# Mutating a minibinder against a plant methyltransferase domain

The surface covered by this binder consists of a helical stretch near the target's N-terminus, an exposed strand and a further helix beyond it. The target is a methyltransferase type 11 domain-containing protein from rosids, and the binder is an 81-residue miniprotein.

Target sequence: MAGLFDKQADLYLDARPNYPAEWFSKLANLTDHHALAWDAATGNGQAALAVADHYERVIATDLSESQLKLATPHPKIDYRHIPSSMTDDELVELIGGENSVDLITVAQAVHWFDLPKFYAIAKRVLRKPG

Starting binder: SRRERKRRELLELVDEVAEFFRRRLRLLRRRFGDFFEAAFEFFAVFAVLFNFDDDDDDAFNLRAHADDGEVRVDVDEDFDR

Structure prediction before any mutation:
Amino acid sequence: MAGLFDKQADLYLDARPNYPAEWFSKLANLTDHHALAWDAATGNGQAALAVADHYERVIATDLSESQLKLATPHPKIDYRHIPSSMTDDELVELIGGENSVDLITVAQAVHWFDLPKFYAIAKRVLRKPG
Amino acid sequence: SRRERKRRELLELVDEVAEFFRRRLRLLRRRFGDFFEAAFEFFAVFAVLFNFDDDDDDAFNLRAHADDGEVRVDVDEDFDR
């Protein structure tokens, strides 16, 4: 059964989607502002690159330094490693502060292990409409 | 209304996302057969959050995922729990 594990690895790579660029232009049309986007669990930055076409800055974060080393540099994208010990207040400031983010994306991540924390941070950083 | 137009555009995007993952599921199932379904559930997550209208606590959370070999796309207008 050596081929079973090799086939799963091949399936993993083939299942990794390249999201259509038009999705991101449509998302940009839905937000009122285009100053800052946060790509959480960015991995190698695939979604962050697409978001950067439409937002002035992208903060792209990941727990994995090894994934961030594979990311393509871009003048609009600030790639940041997030250690698991970072406090909520530190993370909010790293992203852009309260009420600063126009769009949050999560691509290719199966689960954020701490969803209550993720949503609490998201609520703090998302720009309020009014 | 502007809110209704943006909501309609979001739901059209949801349909596009669902169709994309459904096509991809069919392709991968054809290519990999019985090994496919366990692996695909692992990768079919795409989520976005943003404030959509004038209400401070309204945000959309679009999630696309595979479950039992089918693509599901959920949209939540409020993610407070």

In the starting model, the binder's first helix lay along target W23, K26, L27 and L30, its second helix reached target L11, and its first strand paired with target I104 to Q108. All structures and binding outcomes here came from computation, with nothing measured.

Each design added mutations to the current lead, the best sequence up to that point. Mutations always refer to the binder.

## The helices and the paired strand

The predicted outcome of F32L/R63V for engagement of the target was essentially no change. F32, on the first helix, had rested against target D10 and L11, whereas leucine only grazed L11 and Y12. Position 63, on the second strand, stayed at the fringe of target Y119. The starting sequence remained the current lead.

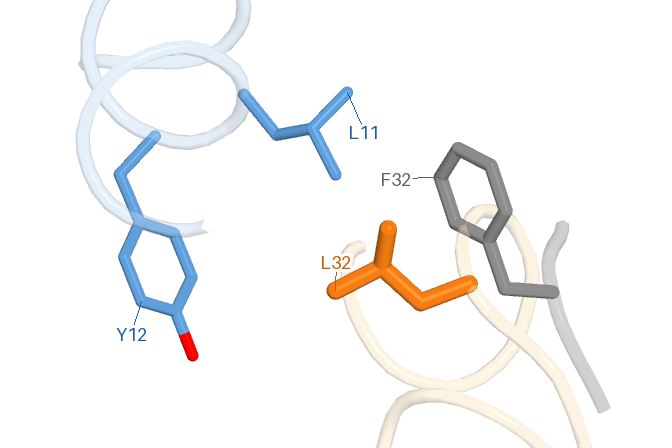
F32L beside target L11 and Y12, with the old side chain in gray, the new one in orange and target residues in blue. Here and below, any dashes link polar atoms that lie close in one sampled model; the discussion ignores those that don't recur across predictions.

Versus the current lead, K6F/V17Q/F50W was predicted to be a far weaker binder. K6 had formed a salt bridge with target D32, V17 had touched target W23, and F50 had nestled among target L30, T31 and L103. Lost charge, added polarity or excess bulk could each have hurt, but the variant had no reliable pose from which to judge.

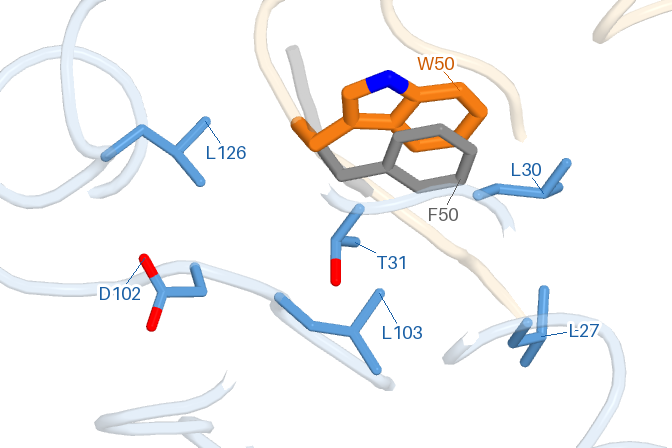
F50W with target L27, L30, T31, D102, L103 and L126.

Grafting F42D/A47P/N51I onto the current lead improved its modeled grip. The strand slid along the target: position 47 exchanged its backbone partner V106 for Q108, and binder L49 took over V106. N51 had hydrogen-bonded to the backbone of target R127, whereas I51 paired with target I104 and packed against I104, Y119 and L126. That greasy patch plausibly suited isoleucine, although no mutation was tested alone. Loop residue 42 gave up target Y12 and V110. This design became the current lead.

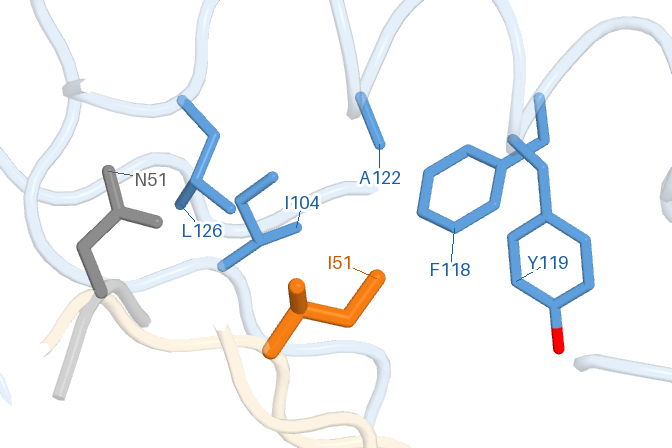
N51I with target I104, F118, Y119, A122 and L126.

Modeling suggested that, upon F20M/A39D, the binder lost much of its affinity. F20, on the first helix, had spanned target P17, Y19, P20 and W23. Methionine kept the aromatic partners but lost the prolines, which often stack well against a flat ring. On the second helix, D39 lost alanine's faint touch on target Q8, and the salt bridge from binder R31 to target D14 also disappeared.

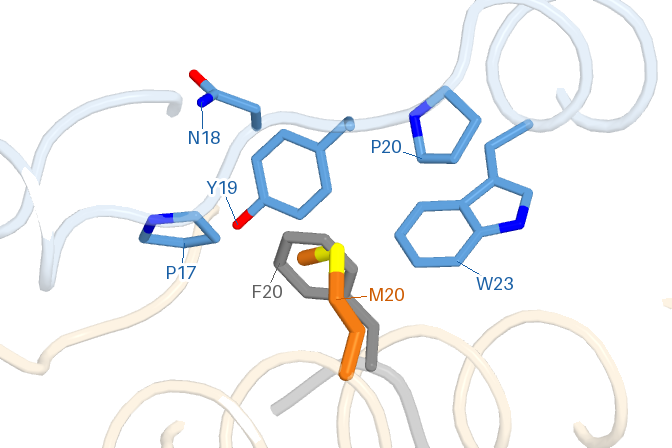
F20M with target P17, N18, Y19, P20 and W23.

When V45F/P47A went into the binder, predicted affinity held. These strand positions returned to their original backbone partners, 45 with target Q108 and 47 with target V106. Binder F43 and F46 gained packing while L13, F20 and V48 lost some, so the two alignments may have been an even trade. The current lead kept V45 and P47.

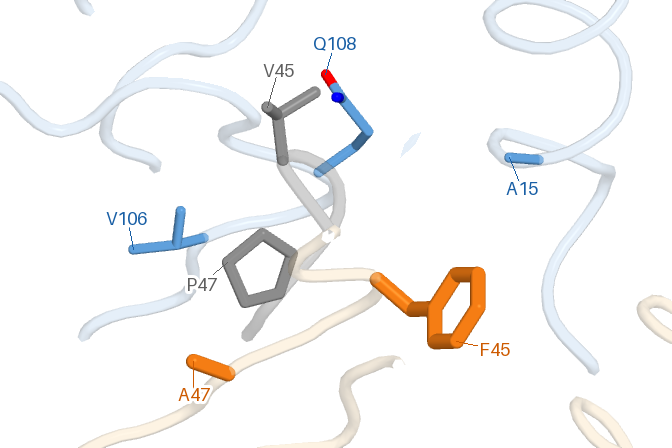
P47A and V45F with target A15, V106 and Q108.

## The rim and the second helix

Following E16R/F35M, the binder was expected to bind about as strongly as before. Reversing the charge at 16 traded a salt bridge with target K26 for one with target E22, so this spot on the first helix apparently suited either sign. On the second helix, M35 kept target K7 but lost phenylalanine's contacts with L4 and Q8. Neither mutation was retained.

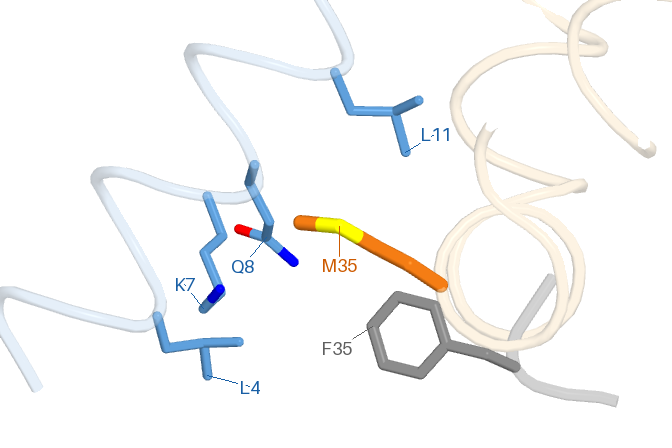
F35M with target L4, K7, Q8 and L11.

For F32V/F35Y/F40M, the computed outcome was no real change in engagement. Positions 32 and 40 both let go of target L11, and Y35 kept only target Q8. These phenylalanines therefore seemed to contribute little in this pose, and the current lead stood.

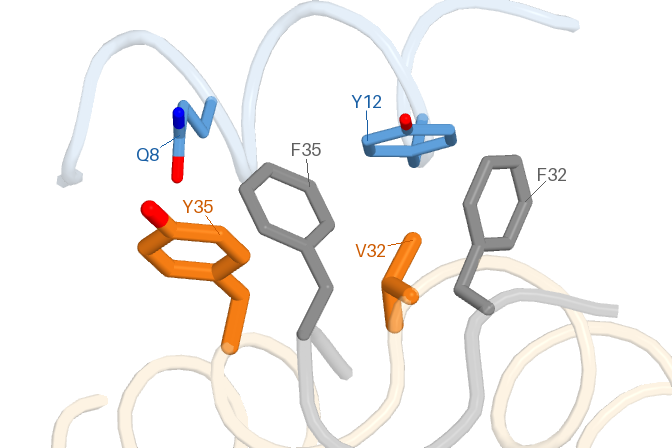
F35Y and F32V with target Q8 and Y12.

Against the current lead, A39V/D54G was probably the stronger binder, according to the prediction. A39 had merely brushed target Q8, while the larger valine reached L11 and Y12. At the end of the first strand, glycine removed a negative charge that had sat close to target D32. Better packing, less repulsion or both could explain the gain, and both mutations were carried forward.

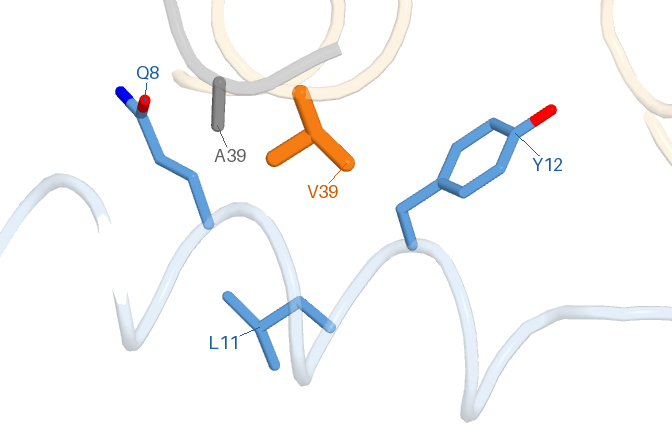
A39V with target Q8, L11 and Y12.

## The binder's tail and the strand pairing

Adding E12D/F79Y loosened the modeled grip. Aspartate, shorter than glutamate, lost the first helix's salt bridge from position 12 to target K26. Near the binder's C-terminus, F79 had lain against target Y119, A122, K123 and L126, but tyrosine kept only Y119. Its hydroxyl may have fitted poorly on this largely nonpolar surface.

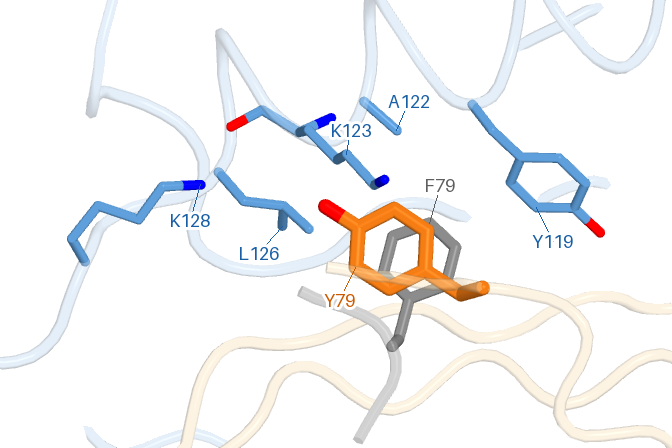
F79Y with target Y119, A122, K123, L126 and K128.

Modeling indicated that the binder gained affinity upon R24E/P47S. By this stage P47 was only skimming the target strand. Serine paired with the backbone of target Q108, made side-chain hydrogen bonds to the backbones of Q108 and V110, and packed against V110. Its amide hydrogen and hydroxyl, both absent from proline, offered a likely explanation, though the mutations were not separated. On the first helix, E24 kept target P17 but lost arginine's hydrogen bond to the A15 backbone. This became the current lead.

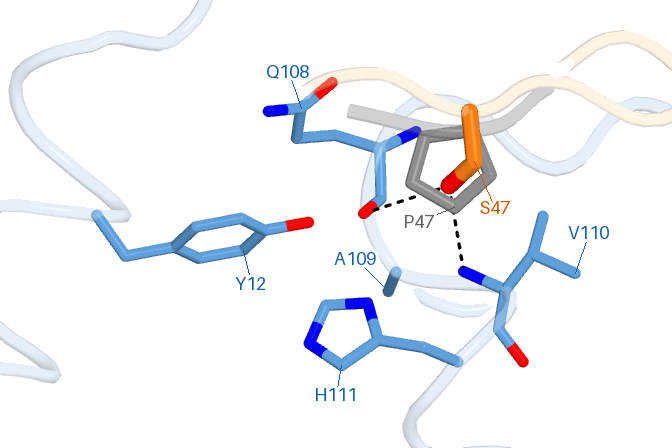
P47S with target Y12, Q108, A109, V110 and H111.

## The two ends of the first strand

With F40L/F43P/F52L in the binder, predicted affinity fell. F40 had come to rest on target Y12 and A15, and leucine left both. The loop residue F43 had touched target Q8, H111 and W112, while proline made no lasting contact. On the strand, L52 kept target L27, L30 and T31 but lost L103. Any of these missing rings could have mattered.

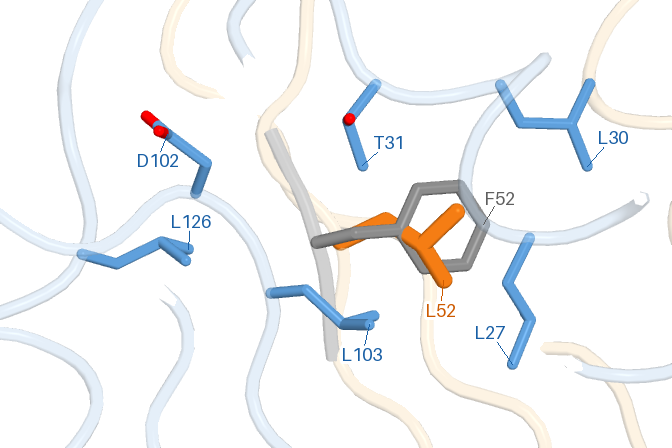
F52L with target L27, L30, T31, D102, L103 and L126.

Following R2N/D53W/F79E, the binder was predicted to bind more weakly. N2 lost the salt bridge to target D32. W53 found target L126, K128 and P129 but gave up the backbone pairing with target D102. E79 left the target's Y119 patch altogether, consistent with that surface preferring a nonpolar partner.

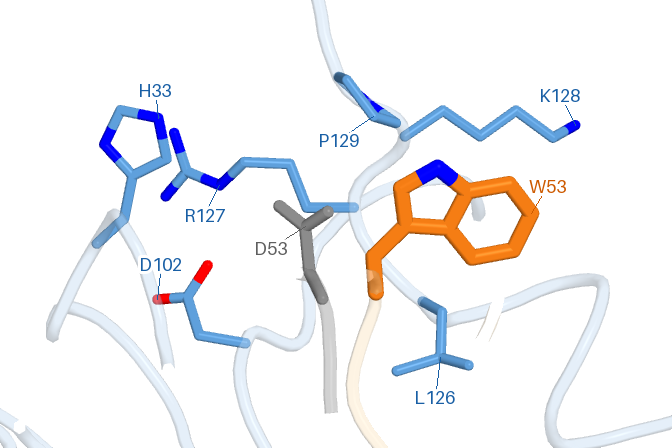
D53W with target H33, D102, L126, R127, K128 and P129.

The predicted result of V45A/F52L was a loss of engagement. A45 preserved valine's backbone hydrogen bond to target Q108, whereas L52 lost target L27 and L103. The contacts thus pointed toward position 52, where leucine may have underfilled the hollow.

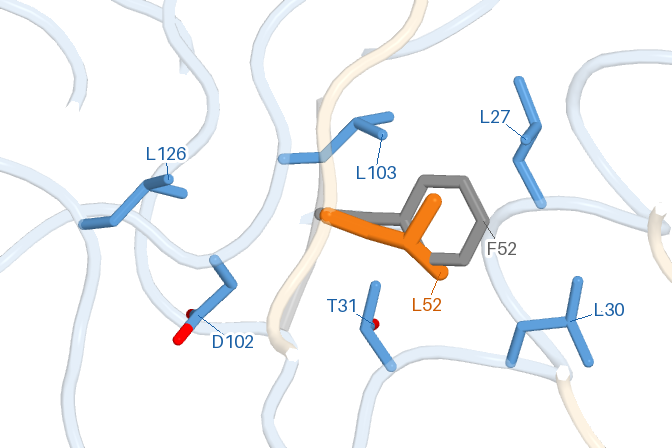
F52L with target L27, L30, T31, D102, L103 and L126.

## The face around target W23 and L30

Compared with the current lead, F20L/F46D/N61D was a much weaker binder in the model. Like methionine earlier, L20 lost target P17 and P20. D46, on the first strand, also left P17 and hydrogen-bonded to target Y19 instead. D61, on the second strand, kept asparagine's contacts with target Y119. Uncovering the prolines was a plausible cause.

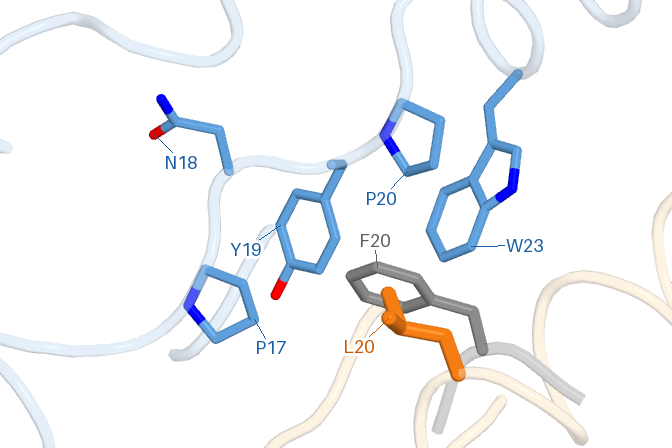
F20L with target P17, N18, Y19, P20 and W23.

Introducing F36A/F52L weakened the computed grip. Position 36, on the second helix, had no persistent target contact either way, and L52 this time kept all of phenylalanine's partners. Binder E12 lost its salt bridge to target K26, but the contacts at the mutated positions did not explain the decline.

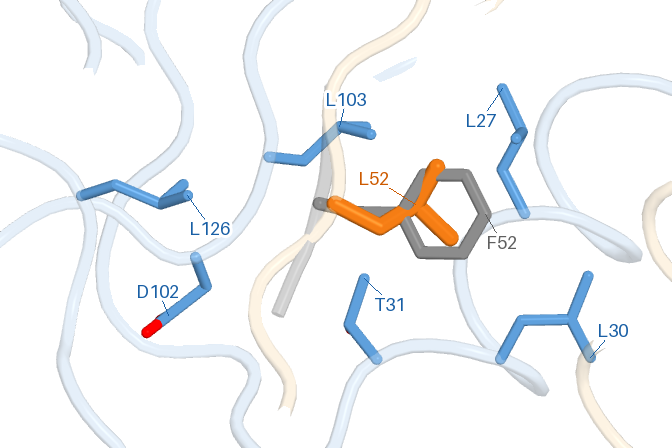
F52L with target L27, L30, T31, D102, L103 and L126.

Upon F52L/D58S, modeling suggested that the binder lost affinity. Position 58, on the second strand, made no lasting target contact before or after, while L52 again fell short of target L103. Every design containing F52L had now fared worse and lost the bridge from binder E12 to target K26, suggesting that the ring helped to seat the neighboring helix.

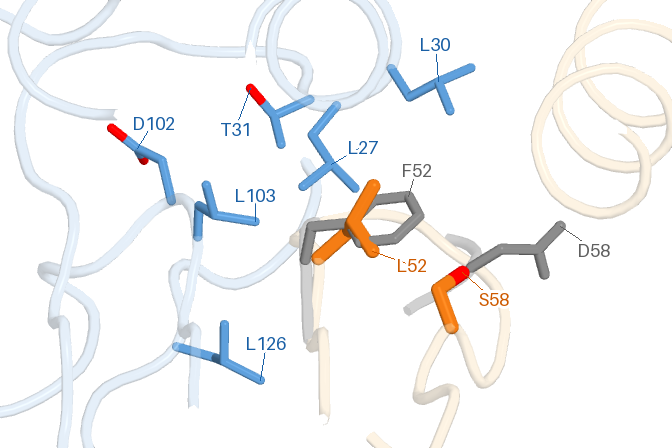
F52L and D58S with target L27, L30, T31, D102, L103 and L126.

## The strand's side chains and the helix near target L30

When L49E/D53N was put into the binder, expected affinity stayed level. E49 kept the backbone pairing with target V106 and the packing on V110 and Y119. It lost side-chain packing on V106 but added a hydrogen bond to Y119, which may have compensated. N53 exchanged its pairing with target D102 for contacts with R127 and P129. The current lead was unchanged.

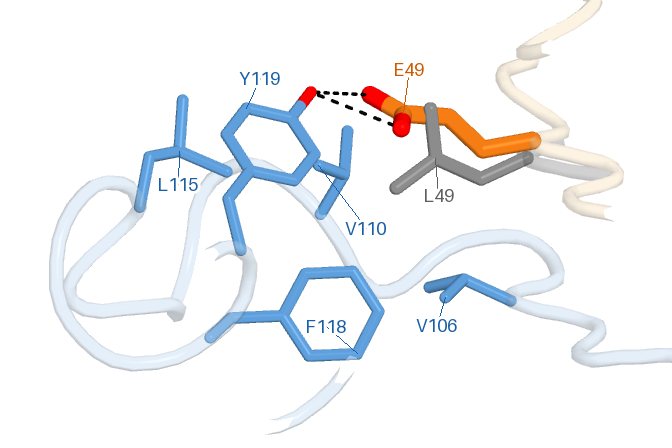
L49E with target V106, V110, L115, F118 and Y119.

After K6S/V17I/D58M, predicted binding was far weaker. S6 lost the salt bridge to target D32, I17 still touched target W23, and M58 remained off the interface. The first helix also lost contacts from E12 and E16 to target K26. Both designs that replaced K6 also replaced V17, so the missing charge could not be separated from a poorer fit at 17.

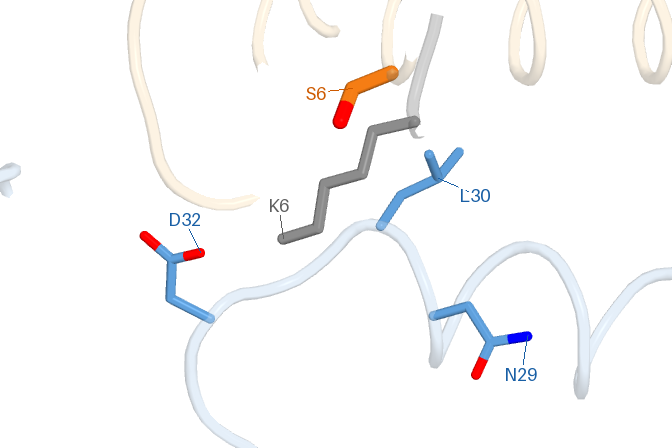
K6S with target N29, L30 and D32.

The modeled outcome of L10Y/F79T was a loss of engagement. L10, on the first helix, had packed against target L30, which tyrosine hardly reached. T79 lost target Y119, A122 and K123, probably being too small and polar to cover them.

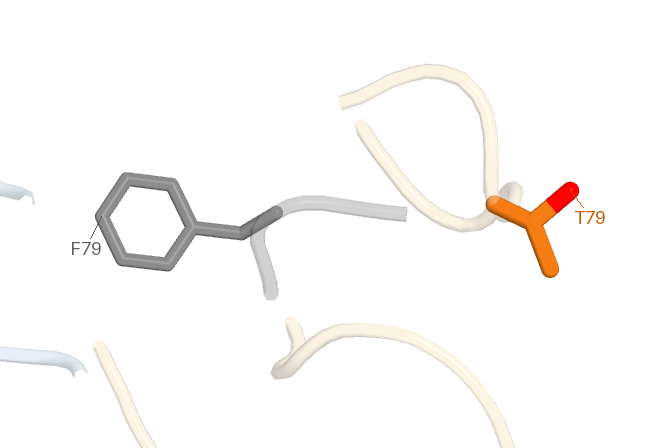
F79T, with no target residue close enough to be drawn.

## What the target wants from a binder

The best design overall was the one produced by R24E/P47S. It differed from the start by R24E, A39V, F42D, A47S, N51I and D54G, and was predicted to bind far better, with a confidently modeled interface.

Final binder: SRRERKRRELLELVDEVAEFFRRELRLLRRRFGDFFEAVFEDFAVFSVLFIFDGDDDDAFNLRAHADDGEVRVDVDEDFDR

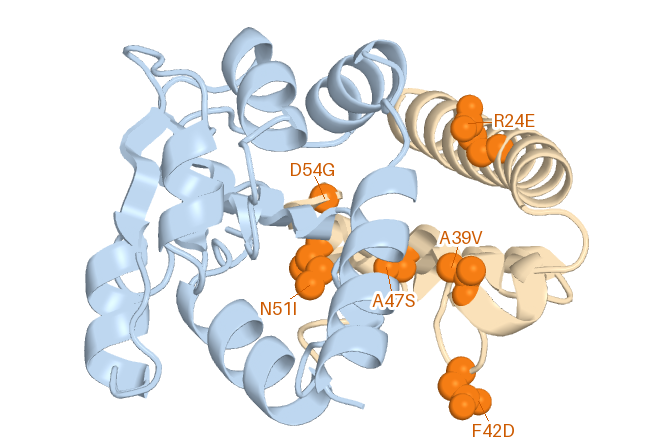
The final complex, with the target in pale blue, the binder in pale orange and side chains that differ from the start as orange spheres.

The predictions favored a binder strand paired along target D102 to Q108, with a small hydrogen-bonding serine at 47 and a hydrophobic isoleucine at 51 facing target I104, Y119 and L126. They also favored valine at 39 against target L11 and, at 54, no negative charge beside target D32. Each of these arrived with other mutations, so individual credit remained an inference.

Phenylalanine was preferred at binder position 20 over target P17 and P20, at 52 among target L27, L30 and L103, and at 79 against target Y119 to K123. Every design replacing one of them was predicted to bind more weakly. On the first helix, the models supported keeping K6 near target D32, E12 near target K26 and V17 against target W23.

Binder positions 16, 32, 35 and 63 appeared tolerant, and 49 accepted a glutamate able to hydrogen-bond to target Y119. The changes the predictions argued against were nonaromatic replacements at 20 and 52, added polarity at 79, and loss of the salt bridges along the first helix.